# Designing a minibinder for a type I restriction enzyme R protein domain

The target is a type I restriction enzyme R protein N-terminal domain-containing protein from Bacteroidia.

Target sequence: MQALKLPPFDARVKEEKGKKHIFDIIRKKFVVLTPEEWVRQHFIHFMLAAKYPASLMAVERMVVVNGLRQRADIVLYNRQGKPALIVECKAPEVPVNNTTLAQAARYNIPLQVDYLVVTNGMDNYCILLDKTGQNHQVIGQMPDFETINGKTV

Starting binder sequence: MKTFEELLEKAELSEEDREFLEQLYKFFKKEKSPKARKNYIQSFVDFIRENGNEGNKEEAAKEMKELLESQ

Predicted starting complex, target first:
Amino acid sequence: MQALKLPPFDARVKEEKGKKHIFDIIRKKFVVLTPEEWVRQHFIHFMLAAKYPASLMAVERMVVVNGLRQRADIVLYNRQGKPALIVECKAPEVPVNNTTLAQAARYNIPLQVDYLVVTNGMDNYCILLDKTGQNHQVIGQMPDFETINGKTV
Amino acid sequence: MKTFEELLEKAELSEEDREFLEQLYKFFKKEKSPKARKNYIQSFVDFIRENGNEGNKEEAAKEMKELLESQ
């Protein structure tokens, strides 16, 4: 698989009937290894290395976010029981630029999560959304997990 | 009243979905804030309604709400 600009991890890969599979430590199973799955698995391990709790991640499942059905690559819940950060993973060849980020931010306004990440494994963007949905700010790095939870001030 | 695990079984959630909710339940059990507990309960109910079997998910979600509110 292609080298990404995300930290490497010790990937468990096997082949079954001519298709490569990668072990997903959140879903605890092997899944078909596609270019997008390669990005998703790298980002999961990146988040774990940054001390995001595995037990608060939902991967590749339908969840309800602010009353809306959402199939998300990764959803992180905060310690207050709410979805707080969404990651959209793209294959490495799919461009991620300022136009696509603005579109992603606008599309995700109704979800009212605090953070949206868009990544193709080569370019990684974290977007802070305000509660009105009127503004978004591209921030230079992922917030730490305590920042995601520390809204009590 | 059924246990948390019995309600997950009643909803006929996949093994993966049950595992996720069991992990989330560990955080719920430690949470004392009434607002946060309400958020968790809503997340459990929503997840069951979205991912449970059509024939039993609404009743399982209702019973889950009642169970968690009693704790």

Every structure and every effect on binding described here is computed rather than measured in an experiment.

## The charged residues of helix 2

Does p.Glu19Asp confer improved recognition of the target? Yes, recognition is predicted to improve. Glu19, on the binder's helix 2, both rests against the target's Lys28 and forms a salt bridge with it. Aspartate is one carbon shorter, and it keeps the salt bridge while giving up the packing. This suggests that the longer side chain is unnecessary here, though the contacts do not explain the gain. Asp19 enters the working design, the best so far, on which each new step is built and against which it is judged.

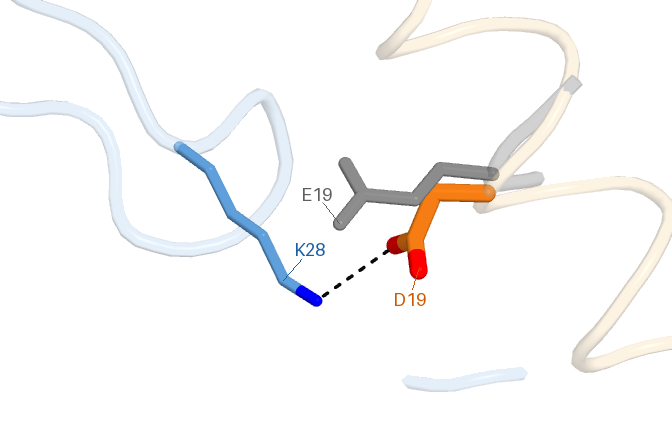
The p.Glu19Asp mutation beside the target's Lys28, with the old side chain gray, the new one orange and target residues blue. In every panel, a dashed line is a polar contact in that particular model; some don't hold up in repeat predictions, and the text doesn't count them.

Would p.Glu16Lys likely compromise the binder's hold on the target? Yes, the predicted hold weakens greatly. Glu16, also on helix 2, lies against the target's Lys29 and Arg61 and makes salt bridges with both. With lysine in its place, the model finds no reliable placement for the binder. The likely reason is that reversing the charge turns attraction into repulsion at this basic patch. Glu16 stays.

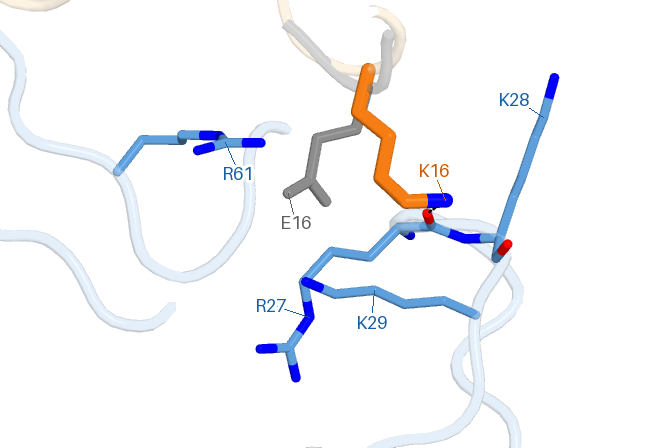
The p.Glu16Lys mutation with the target's Arg27, Lys28, Lys29 and Arg61.

## The central face of helices 2 and 3

What's the likely effect of p.Phe20Ile together with p.Ala36His? Likely a large loss in binding. The ring of Phe20, on helix 2, sits against a mostly nonpolar target patch made of Leu56, Met57, Ala58 and Tyr77. Ala36, on helix 3, touches the target's Gln80. The variant has no dependable bound structure. Isoleucine may cover the patch poorly, or histidine may fit badly beside Gln80, but this step cannot separate the two. Neither mutation is kept.

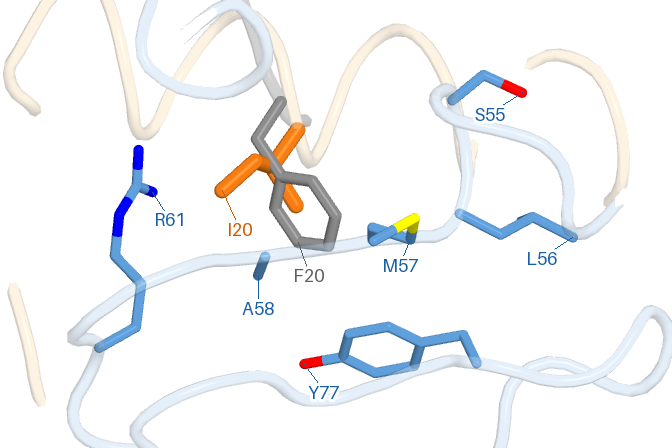
The p.Phe20Ile mutation among the target's Ser55, Leu56, Met57, Ala58, Arg61 and Tyr77.

Say we engineer p.Ala36Ile into the binder: gain, loss, or no real change in binding? A predicted gain. Like alanine, isoleucine meets the target's Gln80, but its larger nonpolar side chain plausibly covers more of that loop residue. The gain comes even though, farther along helix 3, Asp46 loses contact with the target's Val64 and Phe47 with its Val63. Ile36 joins Asp19 in the working design.

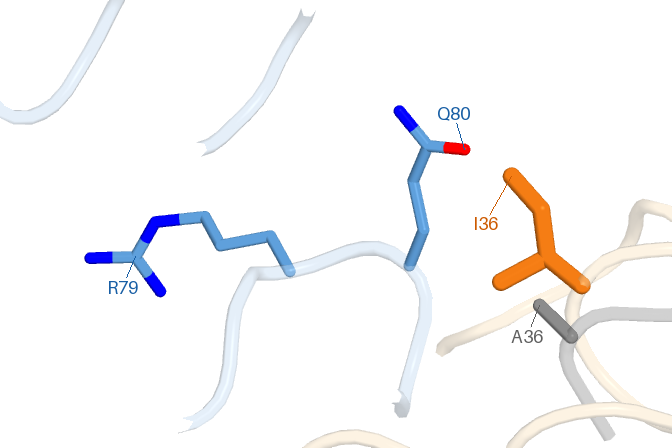
The p.Ala36Ile mutation next to the target's Arg79 and Gln80.

Might p.Phe27Leu make this a weaker binder? Yes, a weaker binder is predicted. Phe27, on helix 2, leans on the target's Ser55 and Leu56, whereas leucine only grazes the target's Leu56 and Arg79. Leucine is still hydrophobic, but it seems to lack the reach and broad face of the ring. New contacts from the binder's Asp17 to the target's Arg61, and from Asp46 to the target's Val64, do not make up the difference. Phe27 is retained.

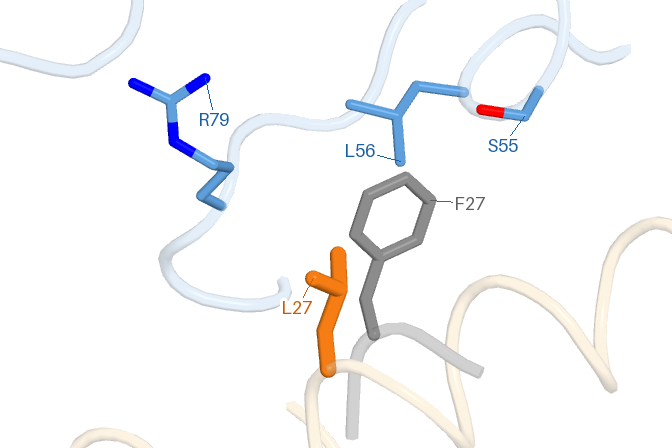
The p.Phe27Leu mutation with the target's Ser55, Leu56 and Arg79.

Is p.Phe20Met combined with p.Leu24Tyr expected to increase affinity for the target? No, a large decrease is expected. These positions lie one turn apart on helix 2, and both touch the target's Tyr77, with Phe20 also covering Leu56, Met57 and Ala58. After the swap, the binder cannot be placed with confidence. Flexible methionine may be a poor substitute for a rigid ring, and tyrosine may crowd the space that leucine occupies. Either could be responsible, and both are dropped.

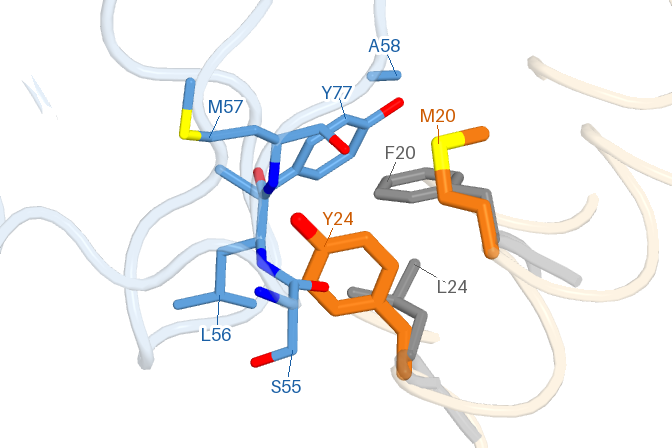
The p.Phe20Met and p.Leu24Tyr variant laid onto the earlier design's pose, with the target's Ser55, Leu56, Met57, Ala58 and Tyr77.

## Helix 3 and the strand around the target's Arg61

Do p.Phe47Ile and p.Glu50Lys together confer improved recognition of the target? No, predicted recognition is far worse. On helix 3, Phe47 lies against the target's Arg61, while Glu50 only brushes the target's Arg61 to Val64 stretch and Arg69. No convincing complex emerges for the variant. It removes a ring from beside an arginine and puts a positive charge near arginines. Both could plausibly hurt, but their shares are unknown. The working design is unchanged.

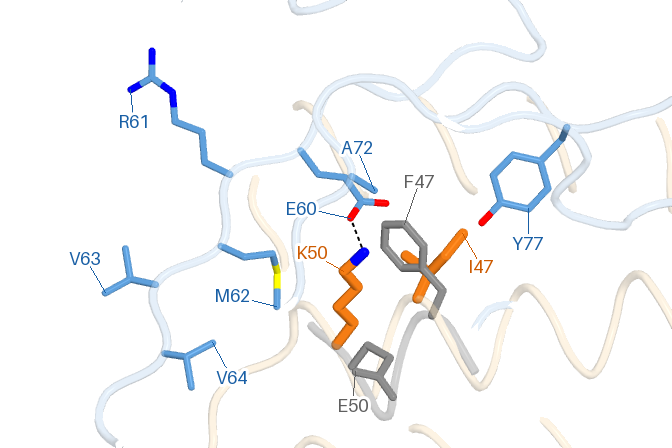
The p.Phe47Ile and p.Glu50Lys mutations near the target's Glu60, Arg61, Met62, Val63, Val64, Ala72 and Tyr77.

## The patch around the target's Tyr77

Would p.Phe20Ile alone likely compromise the hold on the target? Yes, and the predicted loss is severe. The contacts of Phe20 with the target's Leu56, Met57, Ala58 and Tyr77 give way to a complex too uncertain to interpret. This mutation is therefore enough to do the damage without the histidine that accompanied it earlier. Hydrophobicity alone seems insufficient, since a compact, branched side chain probably cannot span the patch as a flat ring does. Phe20 stays.

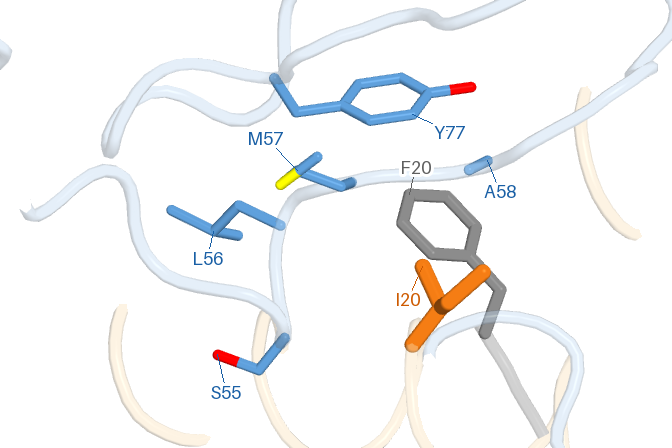
The p.Phe20Ile mutation against the target's Ser55, Leu56, Met57, Ala58 and Tyr77.

What's the likely effect of pairing p.Phe20Leu with p.Asp46Asn? Likely a large loss in binding. Leu20 still reaches the target's Leu56 and Tyr77, but no longer Met57 or Ala58. On helix 3, Asp46 only skims the target's Arg61, and the neutral Asn46 settles against Val64 instead.

Elsewhere, the binder's Leu24 picks up the target's Leu56, but Glu16 loses its salt bridge to Lys29, Asn39 its packing with Gly81, and Phe47 its contact with Arg61. Thinner coverage of the nonpolar patch would fit this result, although the lost negative charge may also matter. The pair is set aside.

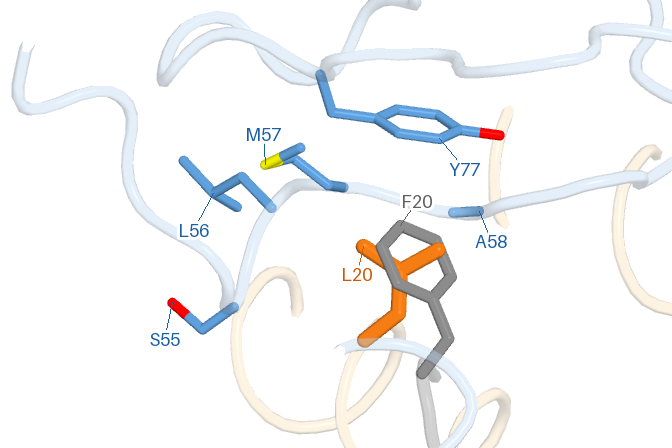
The p.Phe20Leu mutation with the target's Ser55, Leu56, Met57, Ala58 and Tyr77.

## The loop around the target's Gln80

Say we put p.Tyr40Val into the binder: gain, loss, or no real change? A large predicted loss. Tyr40, on helix 3, hydrogen-bonds to the backbone of the target's Arg79 and lies over Gln80 and Gly81. With valine, the model cannot settle on a bound arrangement. Valine has neither a hydroxyl nor a broad ring, so it probably leaves this loop uncovered, and it also tends to suit helices poorly. Tyr40 remains.

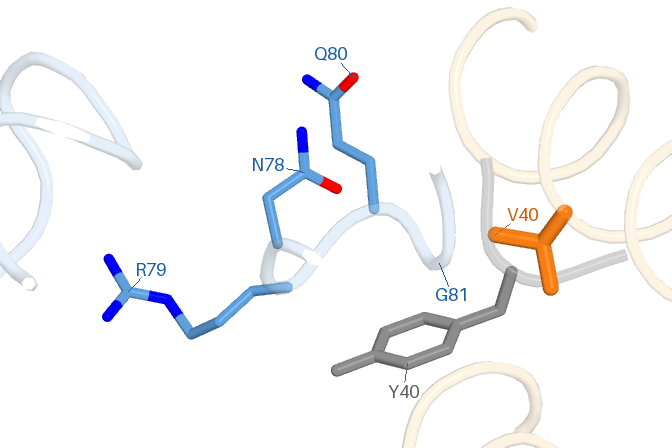
The p.Tyr40Val mutation beside the target's Asn78, Arg79, Gln80 and Gly81.

I wonder whether p.Asn39Gly makes this a weaker binder. Yes, it is predicted to be much weaker. Asn39, on helix 3, forms a hydrogen bond with the backbone of the target's Gln80 and nestles against Gly81 and Lys82. The glycine variant yields no trustworthy complex. Removing the side chain takes away the means of making those contacts, and a flexible glycine in mid-helix may also loosen the binder itself. Asn39 is kept.

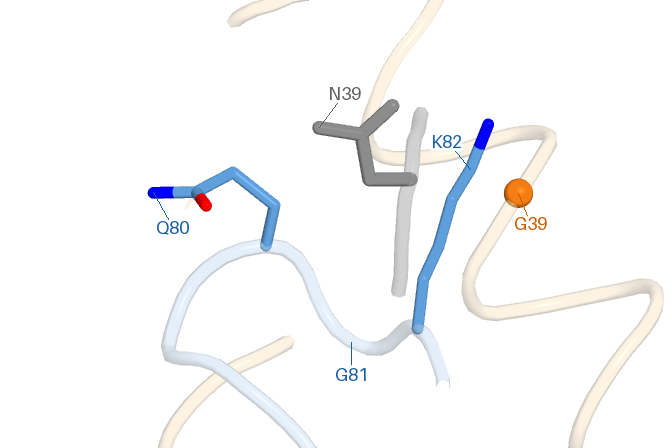
The p.Asn39Gly mutation with the target's Gln80, Gly81 and Lys82.

## The end of helix 3

Is p.Phe47Tyr together with p.Asn51Gly expected to increase affinity? Yes, a large increase is expected. Tyr47 rests on the target's Arg61 as phenylalanine does, preserving a ring beside the arginine while adding a hydroxyl. Asn51 makes only glancing contact with the target's Arg61 and Met62, and Gly51 is similarly marginal, near Met62 and Arg69. Between the mutated positions, the binder's Glu50 now packs against the target's Val63.

Glycine often suits the end of a helix and might let this segment sit closer, while tyrosine might better suit the polar surroundings. These local changes do not clearly explain so large a gain, and neither mutation can be credited alone. Both enter the working design, alongside Asp19 and Ile36.

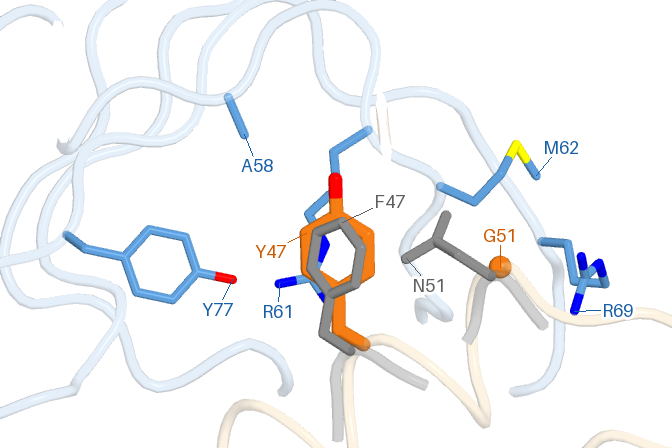
The p.Phe47Tyr and p.Asn51Gly mutations with the target's Ala58, Arg61, Met62, Arg69 and Tyr77.

## Across both helices

Does p.Phe27Leu with p.Arg49Lys confer improved recognition of the target? No, predicted recognition worsens sharply. Leu27 keeps the contact that Phe27 makes with the target's Leu56 but lets go of Ser55, which the binder's Gln23 now touches. On helix 3, Arg49 is only just in contact with the target's Arg69, and Lys49 has no consistent partner.

The neighboring Glu50 trades its salt bridge with the target's Arg61 for one with Arg69, and loses both its packing with Val63 and its backbone hydrogen bond to Arg69. Leucine at 27 is already unfavorable alone in the earlier step, but the starting point has since changed, so the part played by Lys49 is uncertain. Neither is adopted.

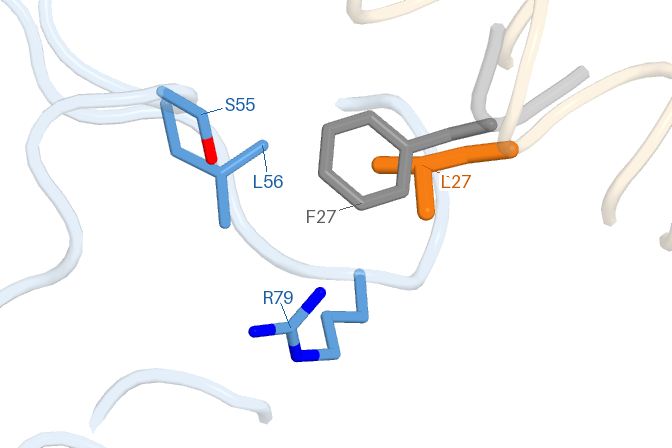
The p.Phe27Leu mutation near the target's Ser55, Leu56 and Arg79.

Would p.Phe20Trp likely compromise the hold on the target? Yes, the modelled hold is far weaker. Phenylalanine fits against the target's Leu56, Met57, Ala58 and Tyr77, but tryptophan leaves the binder's position unresolved. Aromatic character is apparently not enough, and the double ring is probably too bulky for the space. Taken with the isoleucine result, this suggests a site that selects for shape and size. Phe20 stays.

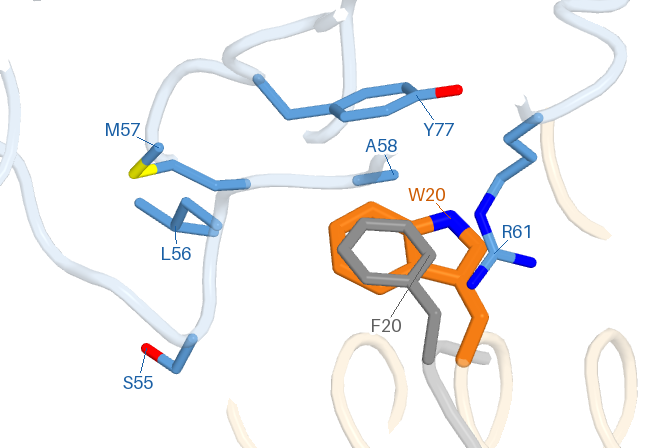
The p.Phe20Trp mutation among the target's Ser55, Leu56, Met57, Ala58, Arg61 and Tyr77.

What's the likely effect of p.Phe20Leu plus p.Glu50Phe? Likely a large loss in binding. In the working design, Phe20 covers the patch around the target's Tyr77. Glu50 forms a salt bridge with the target's Arg61, lies against Val63 and Val64, and makes a backbone hydrogen bond to Arg69. The variant gives no credible complex. Phenylalanine at 50 might suit the valines but cannot form a salt bridge. Because position 20 also loses its ring, the blame cannot be divided. Both are discarded.

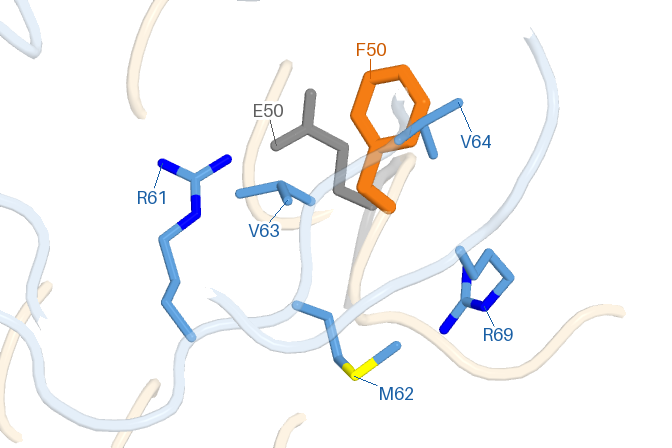
The p.Glu50Phe mutation, with the variant laid onto the earlier design's pose, beside the target's Arg61, Met62, Val63, Val64 and Arg69.

Say we engineer p.Tyr40Gln into the binder: gain, loss, or no real change? A large loss is predicted. At this stage Tyr40 packs against the target's Gln80 and Gly81, without its earlier hydrogen bond to Arg79. With glutamine, the predicted docking becomes unreliable. Glutamine can form hydrogen bonds and suits helices, yet it fares badly just as valine does. The simplest inference is that the loop favors the ring's broad surface. Tyr40 is retained.

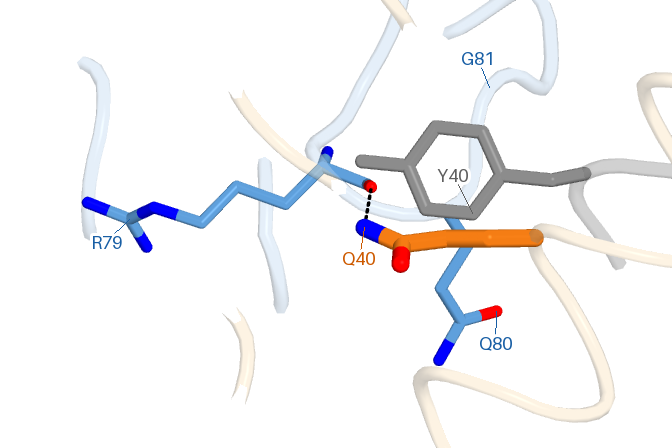
The p.Tyr40Gln mutation next to the target's Arg79, Gln80 and Gly81.

Could you tell me whether p.Phe20Ser makes this a weaker binder? Yes, a far weaker one in the prediction. Where Phe20 covers the target's Leu56, Met57, Ala58 and Tyr77, the serine variant has no well-defined binding mode. A small polar side chain would presumably leave a gap against this nonpolar surface. The working design keeps Phe20.

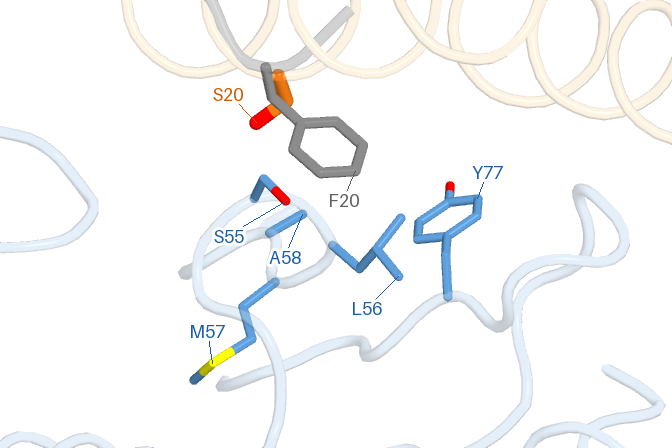
The p.Phe20Ser variant laid onto the earlier design's pose, with the target's Ser55, Leu56, Met57, Ala58 and Tyr77.

Is p.Asp46Trp expected to increase affinity for the target? No, a steep decrease is expected. Asp46 has only a faint contact with the target's Arg61, yet with tryptophan the model loses confidence in the complex. That faint contact does not explain the result. The bulky ring may obstruct the approach of helix 3, or the negative charge may be useful near a basic surface. Asp46 stays.

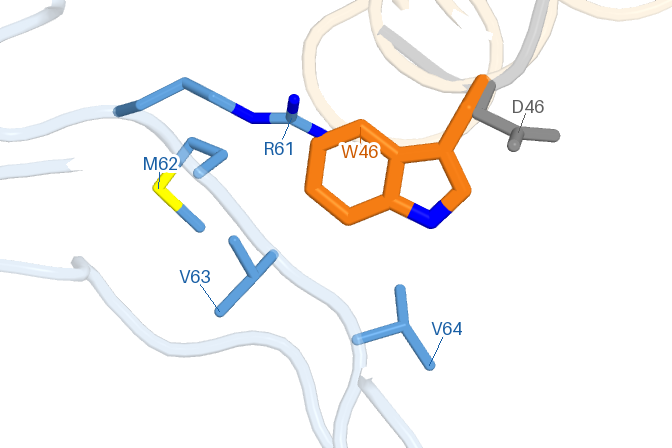
The p.Asp46Trp variant laid onto the earlier design's pose, with the target's Arg61, Met62, Val63 and Val64.

## What the target wants from a binder

The best design overall carries p.Glu19Asp, p.Ala36Ile, p.Phe47Tyr and p.Asn51Gly. It is predicted to bind far better than the starting design, with a confidently modelled interface.

Final binder sequence: MKTFEELLEKAELSEEDRDFLEQLYKFFKKEKSPKIRKNYIQSFVDYIREGGNEGNKEEAAKEMKELLESQ

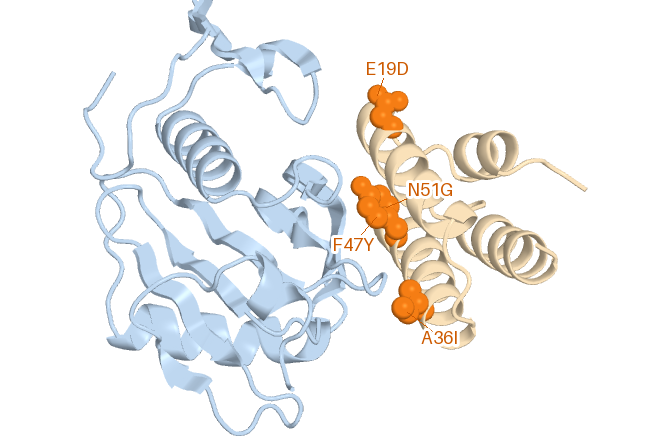
The whole final complex, with the target pale blue, the binder pale orange and the side chains that differ from the start as orange spheres.

On helix 2, the predictions favor phenylalanine at position 20, against the target's Leu56, Met57, Ala58 and Tyr77. Leu24 adds contact with Tyr77, and Phe27 covers the target's Ser55 and Leu56. Position 16 calls for an acid, which pairs with the target's Lys29. Aspartate is preferred to glutamate at 19, although it is not among the main contacts of the final model.

On helix 3, the predictions favor nonpolar Ile36 and aromatic Tyr40 against the target's Gln80 loop, with Asn39 and Ser43 hydrogen-bonding to that loop's backbone. Farther along, they favor Tyr47 against the target's Arg61, together with Gly51, a pair tested only jointly. The binder's Glu50 forms a salt bridge with Arg61, and its Glu54, in the following loop, forms one with the target's Arg69. The binder's Lys57 also lies near Arg69, a possible repulsion that remains untested.

The predictions argue against a positive charge at 16, smaller or bulkier replacements at 20, loss of the rings at 27 and 40, glycine at 39 and tryptophan at 46. Replacing Glu50 also looks risky, though it is only tried alongside other mutations. Overall, they favor well-fitted aromatic rings, hydrogen bonds to the exposed loop backbone, and acidic side chains facing the target's lysines and arginines.